Designing an antibody Fv against the UPF0235 protein RAS2_25690

A glutamate on a helix of the bacterial UPF0235 protein RAS2_25690 takes hydrogen bonds from both chains of our starting antibody Fv. All the structures and effects that follow are model predictions, untested by experiment.

Target: MSASTPNPFSRCCLPTPQGVEIKVKVVPGASRSQIAGALGDALKVQVTAPPEKGKANEAVIALLAAKFQLPRSDISLIAGATSPRKTFLVRGISLEVIVSALASS

Starting Fv: VH: EVTLKESGPALVKPTQTLTLTCTFSGFSLSTPGVVVGWIRQPPGKALEWLANILWNDMKSYNPSLKNRLTISKDTSKNQVVLTMTNMDPVDTATYYCARLVKPFYGVWGQGTMVTVSS VL: DIQMTQSPSSLSASVGDRVTITCLASEDINSWLAWYQQKPGKAPKLLIYAASSLQSGVPSRFSGSGSGTDYTLTISSLQPEDFATYYCQQALSSSYTFGGGTKVEIK

Modelled complex:
């Protein structure tokens, strides 16, 4: 019988030919930058950067790149530029790598 | 061109430990995002995933077999090694190594048949 | 574990027929699904990834569709070289699972 529980972060990720799309809920102006966990089908991400002039977007890219050990150029914003609900494309890694990285502290 | 090749014993006695080596070329396990896995197939039966190892040395195992499996890599030799303890006749299968090609197994070795018999 | 139920377990069809194989996941796998073709004595070959994306070098008569728990592989016009066993595989869980296979025989 199955005893395993699906990883909550897998629901945030969609496979495409270009890479993995990650749905993100961004909280700008937070006291610290961190990946705060899964929130339904989105990854809750807090950044200290303010929301204007794309600064929050750049901060999320930097945080994801550091988390996945990828260059920033492999992560791009593909939807939601002016919305707290955004979609980022992550190239060059598998879901297993993404989920494992997100599940660690 | 990416290639993988499995090597190891064709015959193992019950209770012995199986060690299989996957030797590959055309890529490196030092490259971020690279994953190599092992999959087996008993004769006439479905595929069964065993283990993955990632470029950053993170590992995952089939939960039903995890107490028997160890996966490791030697990046300098372009090799991945699978060890499976306490072999039993039900473990008779063809064993494959494969590389994930974003994010699924896109390149497979030809497989090696391992028979577990007295 | 996420259970993958494949149907039918086998089928026979004529060259030129449209063939449909289904794969049901025990839970929503969010398009984290692949289809493989395996010929006797050979390693599996990836055909379709991400539920509907055609792997490079795979003929366009192969297509994948579906979402959630229900996924389908279609061969629009069966060719003699398509007799094989077909497997689906989910990759949503880190405990990857394969369907039981569908053997396609050409008659």
């Amino acid at each position: 019988m199955s005893a395993s529980t699906p990883n909550p972060f897998s629901r945030c990720c969609l496979p495409t030919p270009q890479g993995v799309e990650i749905k993100v809920k961004v909280v700008p102006g937070a006291s610290r930058s961190q990946i705060a966990g899964a929130l339904g089908d989105a990854l809750k991400v807090q950044v200290t950067a303010p929301p204007e002039k794309g600064k929050a977007n750049e901060a999320v890219i930097a945080l994801l790149a550091a988390k996945f050990q990828l260059p920033r150029s492999d992560i791009s914003l593909i939807a939601g530029a002016t919305s707290p609900r955004k979609t980022f494309l992550v190239r060059g890694i598998s879901l297993e790598v993404i989920v494992s990285a997100l599940a660690s502290s | 061109e990416v290639t993988l090749k499995e090597s190891g014993p064709a015959l193992v006695k019950p209770t012995q430990t199986l060690t299989l080596t996957c030797t590959f070329s055309g890529f490196s396990l030092s490259t971020p995002g690279v994953v190599v896995g092992w999959i087996r197939q008993p004769p006439g039966k479905a595929l069964e995933w065993l283990a993955n190892i990632l470029w950053n040395d993170m590992k995952s195992y089939n939960p039903s077999l995890k107490n028997r499996l160890t996966i490791s890599k030697d990046t300098s030799k372009n090799q991945v090694v699978l060890t499976m303890t306490n072999m039993d006749p039900v473990d008779t299968a063809t064993y494959y190594c494969a590389r994930l090609v974003k994010p699924f197994y896109g390149v497979w070795g030809q497989g090696t048949m391992v028979t577990v018999s007295s | 574990d996420i259970q993958m139920t494949q149907s039918p377990s086998s089928l026979s069809a004529s060259v030129g027929d449209r063939v449909t194989i289904t794969c049901l996941a025990s839970e929503d796998i969010n398009s984290w699904l692949a289809w493989y073709q395996q010929k006797p004595g050979k390693a599996p070959k990836l055909l379709i990834y991400a539920a509907s994306s055609l792997q490079s070098g795979v003929p366009s008569r192969f297509s994948g569709s579906g979402s959630g728990t229900d996924y389908t592989l279609t061969i629009s016009s069966l060719q003699p070289e398509d007799f094989a066993t077909y497997y689906c595989q989910q990759a949503l869980s880190s405990s990857y699972t394969f369907g039981g296979g569908t053997k396609v025989e050409i008659k």

Binder residues carry H: for the heavy chain or L: for the light, and are numbered sequentially along each chain. Target residues have no prefix, so the glutamate is E96, and L95 is the target leucine beside it. Each variant is made from the best design so far, the template, and compared with it.

1. L:N30, in CDR-L1, hydrogen-bonds to the backbone of C13 on a target strand. Does N to F at position L:30 make a better binder, a worse one or an equivalent one? A worse one, by prediction. The variant has no reliable pose, but a phenyl ring is probably a poor substitute for an amide beside polar backbone.

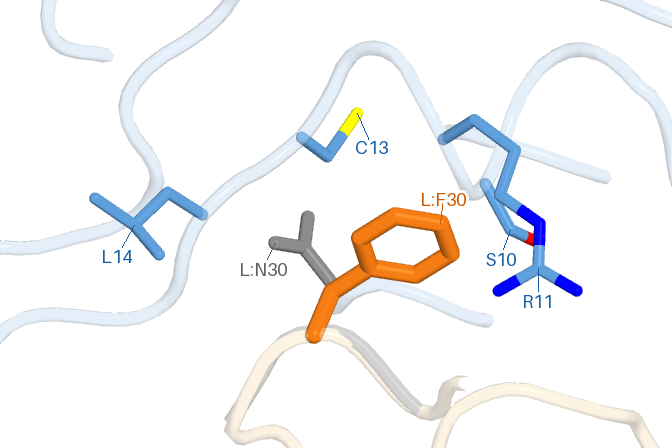
N to F at L:30, laid onto the template's pose near S10, R11, C13 and L14, with the old side chain gray, the new one orange and target residues blue. These views use one predicted model apiece and draw its polar contacts as dashes; the text goes by what most predictions agree on, which may be fewer bonds.

2. Would N to S at position L:30, keeping a polar group in place of the amide that bonds to C13, weaken or strengthen the grip? It weakens the predicted grip, and the pose is again uncertain. Serine can hydrogen-bond, but may lack the reach and geometry of asparagine.

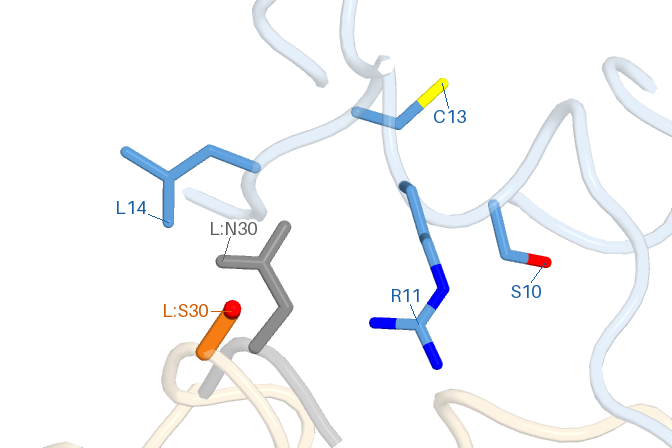
N to S at L:30, with target S10, R11, C13 and L14.

3. L:A91, in CDR-L3, only grazes target L95. Does the variant with A to Y at position L:91 bind more tightly than the template? No, predicted binding is weaker. No dependable pose emerges, though a large, rigid ring may be hard to accommodate here.

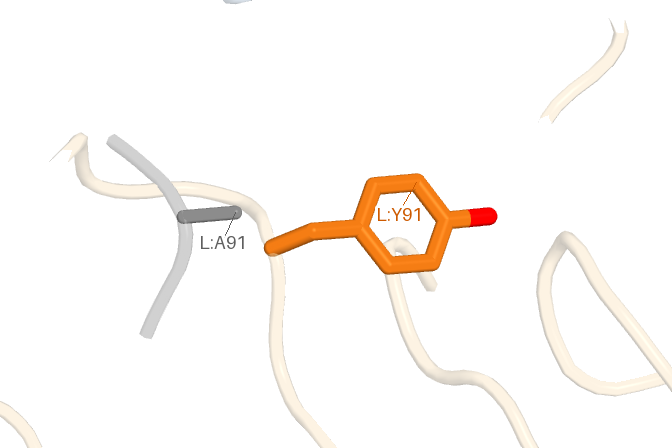
A to Y at L:91, with no target residue near enough to show.

4. H:K102, in CDR-H3, rests against G92 in a target loop. How would you rate K to N at position H:102: better, worse or equivalent? It is computed to be worse. The binder cannot be placed with confidence; perhaps asparagine is too short to supply the packing of lysine's long hydrocarbon stem.

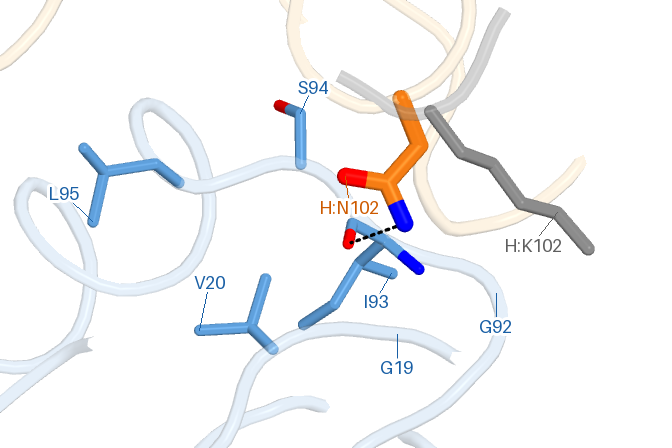
K to N at H:102, with target G19, V20 and G92 through L95.

5. Return to L:A91 and its faint contact with target L95. Does A to Q at position L:91 loosen or tighten the hold? It tightens the modelled hold, and this variant becomes the template. Glutamine also only grazes L95, so the contacts do not explain the gain. Its flexible side chain may fit a space that tyrosine's ring cannot.

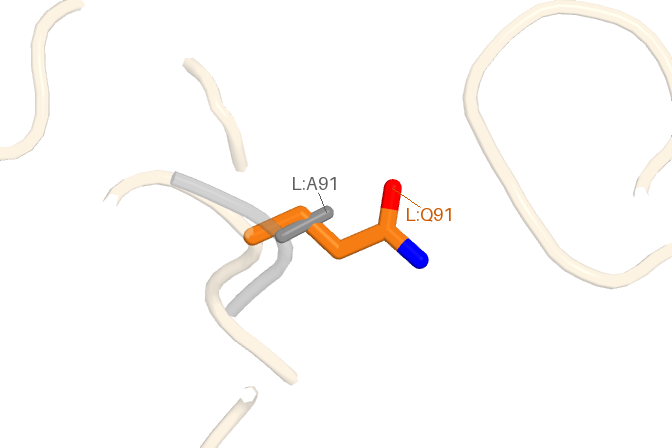
A to Q at L:91, with no target residue close enough to draw.

6. L:A50, in CDR-L2, lies against target P15. Does A to L at position L:50 give tighter binding than the template has? No, binding is predicted to be far weaker, with no trustworthy pose. A methyl group already reaches the proline, so leucine probably crowds it.

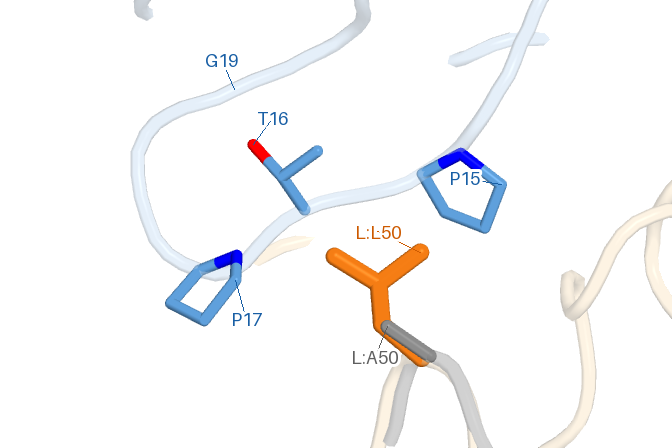
A to L at L:50, laid onto the template's pose near P15, T16, P17 and G19.

7. Consider N to E at position L:30, again replacing the partner of the C13 backbone. Is the binder better, worse or equivalent? Far worse in the prediction, and its placement is unresolved. A carboxylate cannot donate a hydrogen bond as the amide can, and its charge may sit badly near backbone carbonyls.

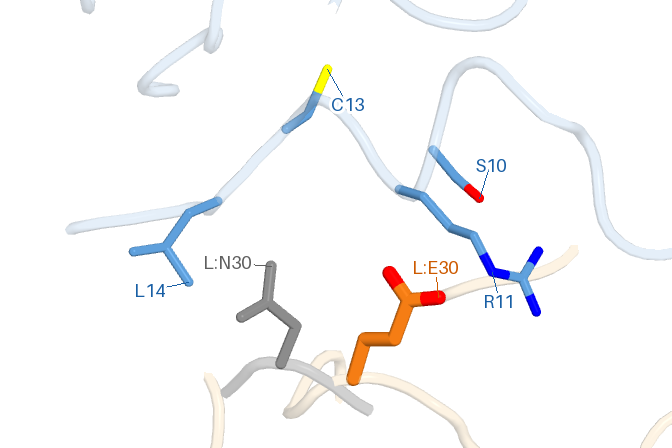
N to E at L:30, beside target S10, R11, C13 and L14.

8. L:D28, in CDR-L1, brushes target R11. Does D to L at position L:28 weaken or strengthen the grip? Neither: the predicted grip is essentially unchanged, and the template stays. Leucine finds no lasting contact, and the bond from L:N30 to C13 disappears. Since that loss is tolerated, asparagine's advantage at L:30 probably involves more than one hydrogen bond.

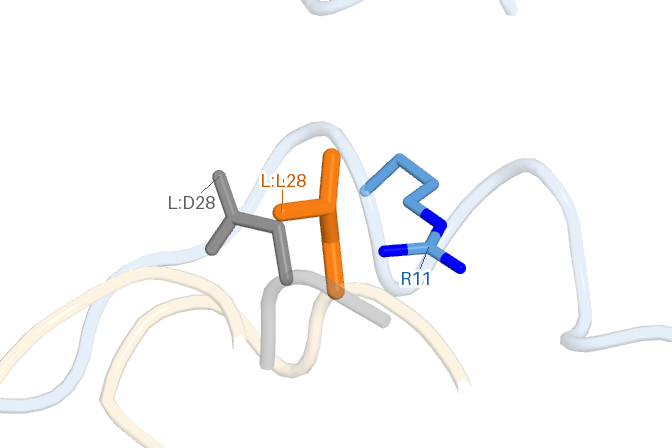
D to L at L:28, with target R11.

9. H:P103, in CDR-H3, makes only marginal contact with target S94 in the current template. Does the variant with P to N at position H:103 bind more tightly? Yes, it is predicted to, and it becomes the template. Asparagine packs against S94 and hydrogen-bonds to the backbone of target L95. The likely benefit is a polar partner for that backbone, which proline's ring cannot offer.

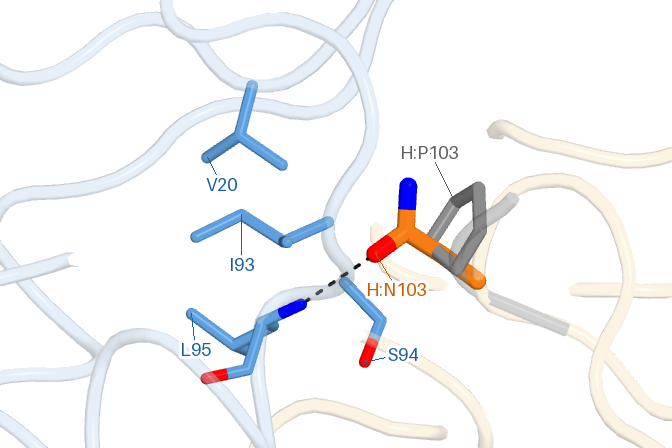
P to N at H:103, with target V20, I93, S94 and L95.

10. Now take A to V at position L:50, where alanine meets P15. Better binder, worse binder or equivalent? A worse binder, as modelled. Valine touches T16 and P17 as well as P15, so more contacts need not mean a better fit. Together with the leucine result, this suggests that the surfaces meet best over a small residue.

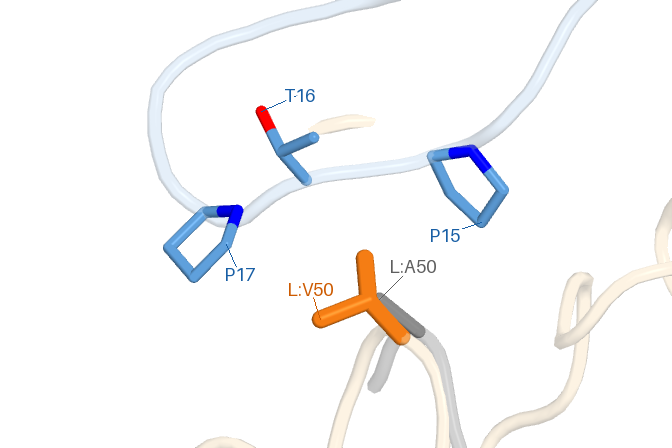
A to V at L:50, with target P15, T16 and P17.

11. H:N103 lies against S94 and bonds to the backbone of target L95. Would you expect N to G at position H:103 to weaken or strengthen the grip? The computed grip weakens. Glycine scarcely reaches S94 and the hydrogen bond is gone, which suggests that the earlier gain comes from the asparagine side chain and not simply from removing proline.

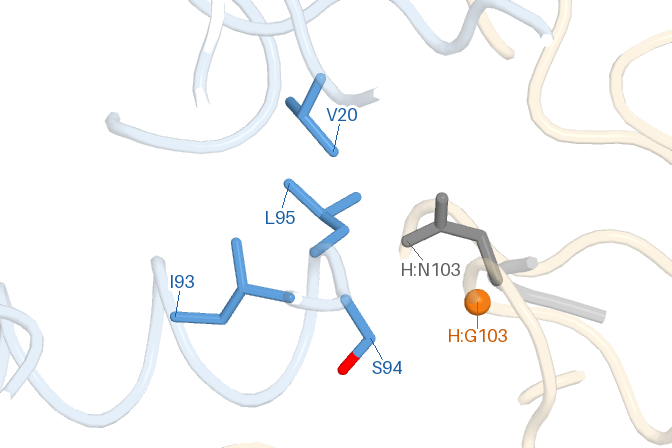
N to G at H:103, beside target V20, I93, S94 and L95.

12. The framework residue L:Y49 leans on P17 in a target loop. Does Y to P at position L:49 make binding tighter? No, it is predicted to be weaker. Proline keeps no steady contact, although L:S53 now meets P17 and H:K102 bonds to the P17 backbone. These gains apparently do not replace the aromatic ring, and proline may also strain the framework.

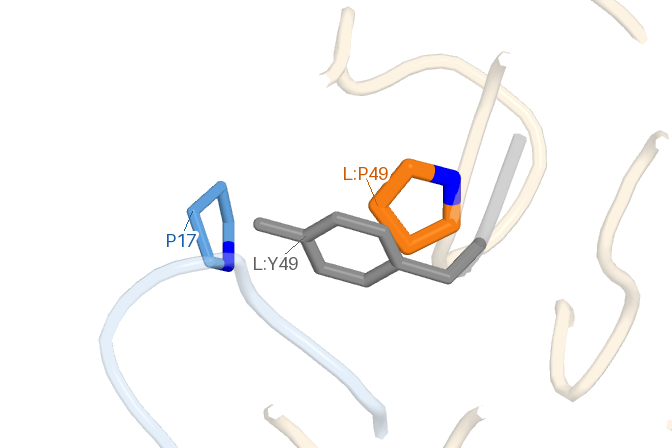
Y to P at L:49, with target P17.

13. L:L92, in CDR-L3, sits against S10 on a target helix. Is L to I at position L:92 better, worse or equivalent? About equivalent by prediction, so the template keeps leucine. Isoleucine contacts P6 instead, plausibly trading one modest packing contact for another.

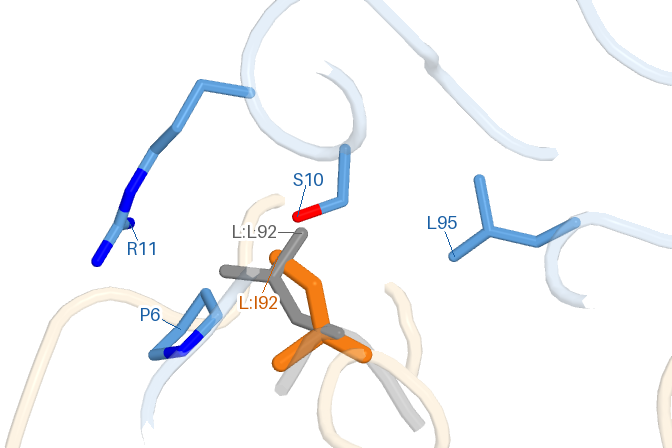
L to I at L:92, with target P6, S10, R11 and L95.

14. H:V35, in CDR-H1, just skims target S94 and E96. Does V to T at position H:35 weaken or strengthen the hold? It strengthens the predicted hold, and the mutation is carried forward. Threonine makes no consistent target contact, while L:N30 gains a hydrogen bond to the R11 backbone. Exchanging a methyl for a hydroxyl may suit these polar surroundings, but the effect appears indirect.

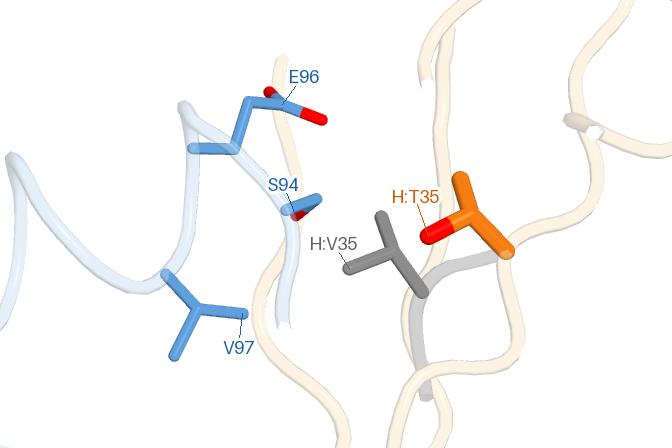
V to T at H:35, with target S94, E96 and V97.

15. L:S95, in CDR-L3, has no stable contact with the target. Does the variant with S to P at position L:95 bind more tightly than the template? Yes, computed binding is tighter, and this becomes the template. Proline does not engage the target either, but H:F104 now packs against P15. Proline restricts the backbone and may steady the loop that carries L:Y96.

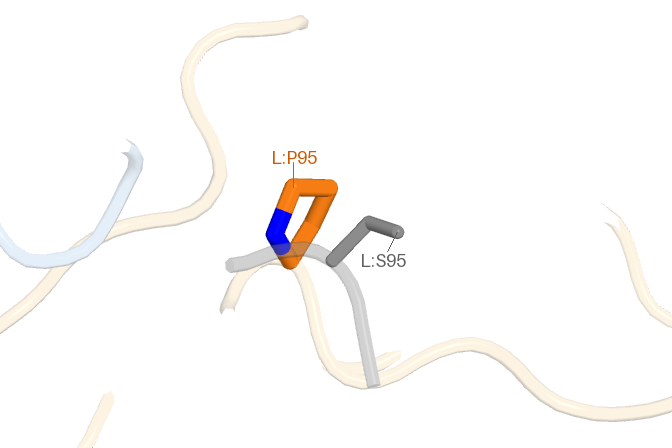
S to P at L:95, with no target residue near enough to appear.

16. L:W32, in CDR-L1, bonds to the C13 backbone and packs against target C13, L14, P15, V20 and L95. How does W to L at position L:32 fare: better, worse or the same? Far worse, the model predicts, and no convincing pose remains. Leucine is hydrophobic too, but lacks the indole's broad face and NH donor, either of which could matter here.

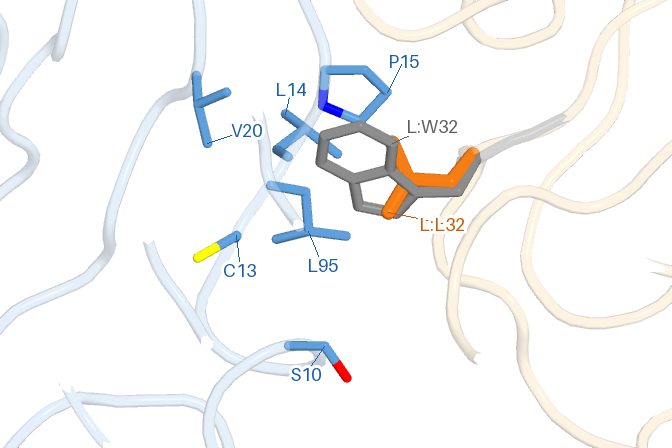
W to L at L:32, laid onto the template's pose near target C13, L14, P15, V20 and L95.

17. L:Y96, in CDR-L3, both hydrogen-bonds to target E96 and packs against it. Does Y to N at position L:96 weaken or strengthen the grip? It weakens the modelled grip. Asparagine holds no steady contact, though H:L54 picks up packing against V97. The amide could donate a hydrogen bond, but is probably too short to reach the glutamate.

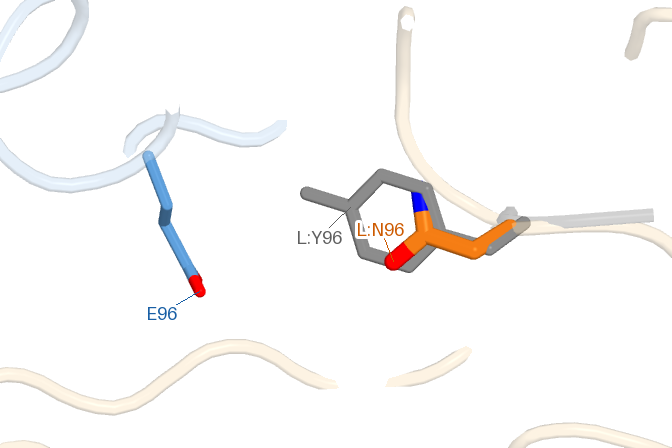
Y to N at L:96, with target E96.

The best design of the series is variant 15: VH: EVTLKESGPALVKPTQTLTLTCTFSGFSLSTPGVTVGWIRQPPGKALEWLANILWNDMKSYNPSLKNRLTISKDTSKNQVVLTMTNMDPVDTATYYCARLVKNFYGVWGQGTMVTVSS VL: DIQMTQSPSSLSASVGDRVTITCLASEDINSWLAWYQQKPGKAPKLLIYAASSLQSGVPSRFSGSGSGTDYTLTISSLQPEDFATYYCQQQLSSPYTFGGGTKVEIK

It carries A to Q at L:91, P to N at H:103, V to T at H:35 and S to P at L:95. It is predicted to be a far better binder than the starting Fv, and its interface is modelled with confidence.

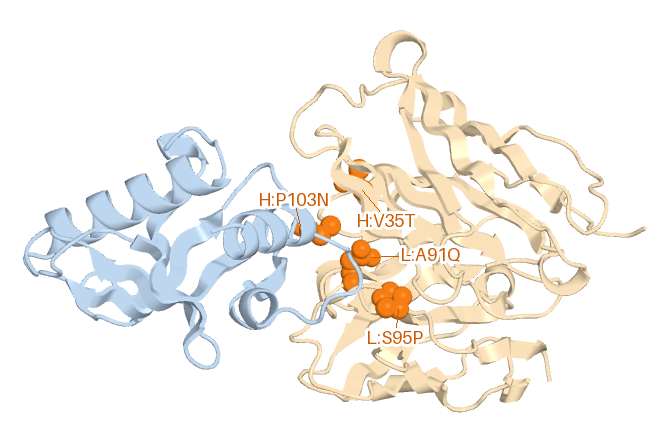
The whole final complex, with the target pale blue, the binder pale orange and the side chains that differ from the start as orange spheres.

What, then, does this target want from a binder? Along the strand from C13 to P15, the predictions favor a broad aromatic residue and a compact, neutral amide. L:W32 covers that strand together with target V20 and L95, while L:N30 bonds to the backbone of R11 and C13. Around P15 and P17, they favor a small alanine at L:50 next to the ring of L:Y49.

On the helix bearing E96, the predictions favor hydrogen-bond partners with enough reach. L:Y96 joins H:N52 and H:S60 around the glutamate, and H:N103 meets the backbone of target L95. Lysine is preferred to asparagine at H:102. Glutamine at L:91, threonine at H:35 and proline at L:95 each help with little or no target contact, so positions behind the interface deserve attention too. L:28 and L:92 each tolerate the one mutation tried.

The predictions argue against added bulk at L:50, tyrosine at L:91, proline at L:49, and shorter side chains at L:96 or H:103. They weigh most heavily against leucine at L:32 or L:50 and glutamate at L:30.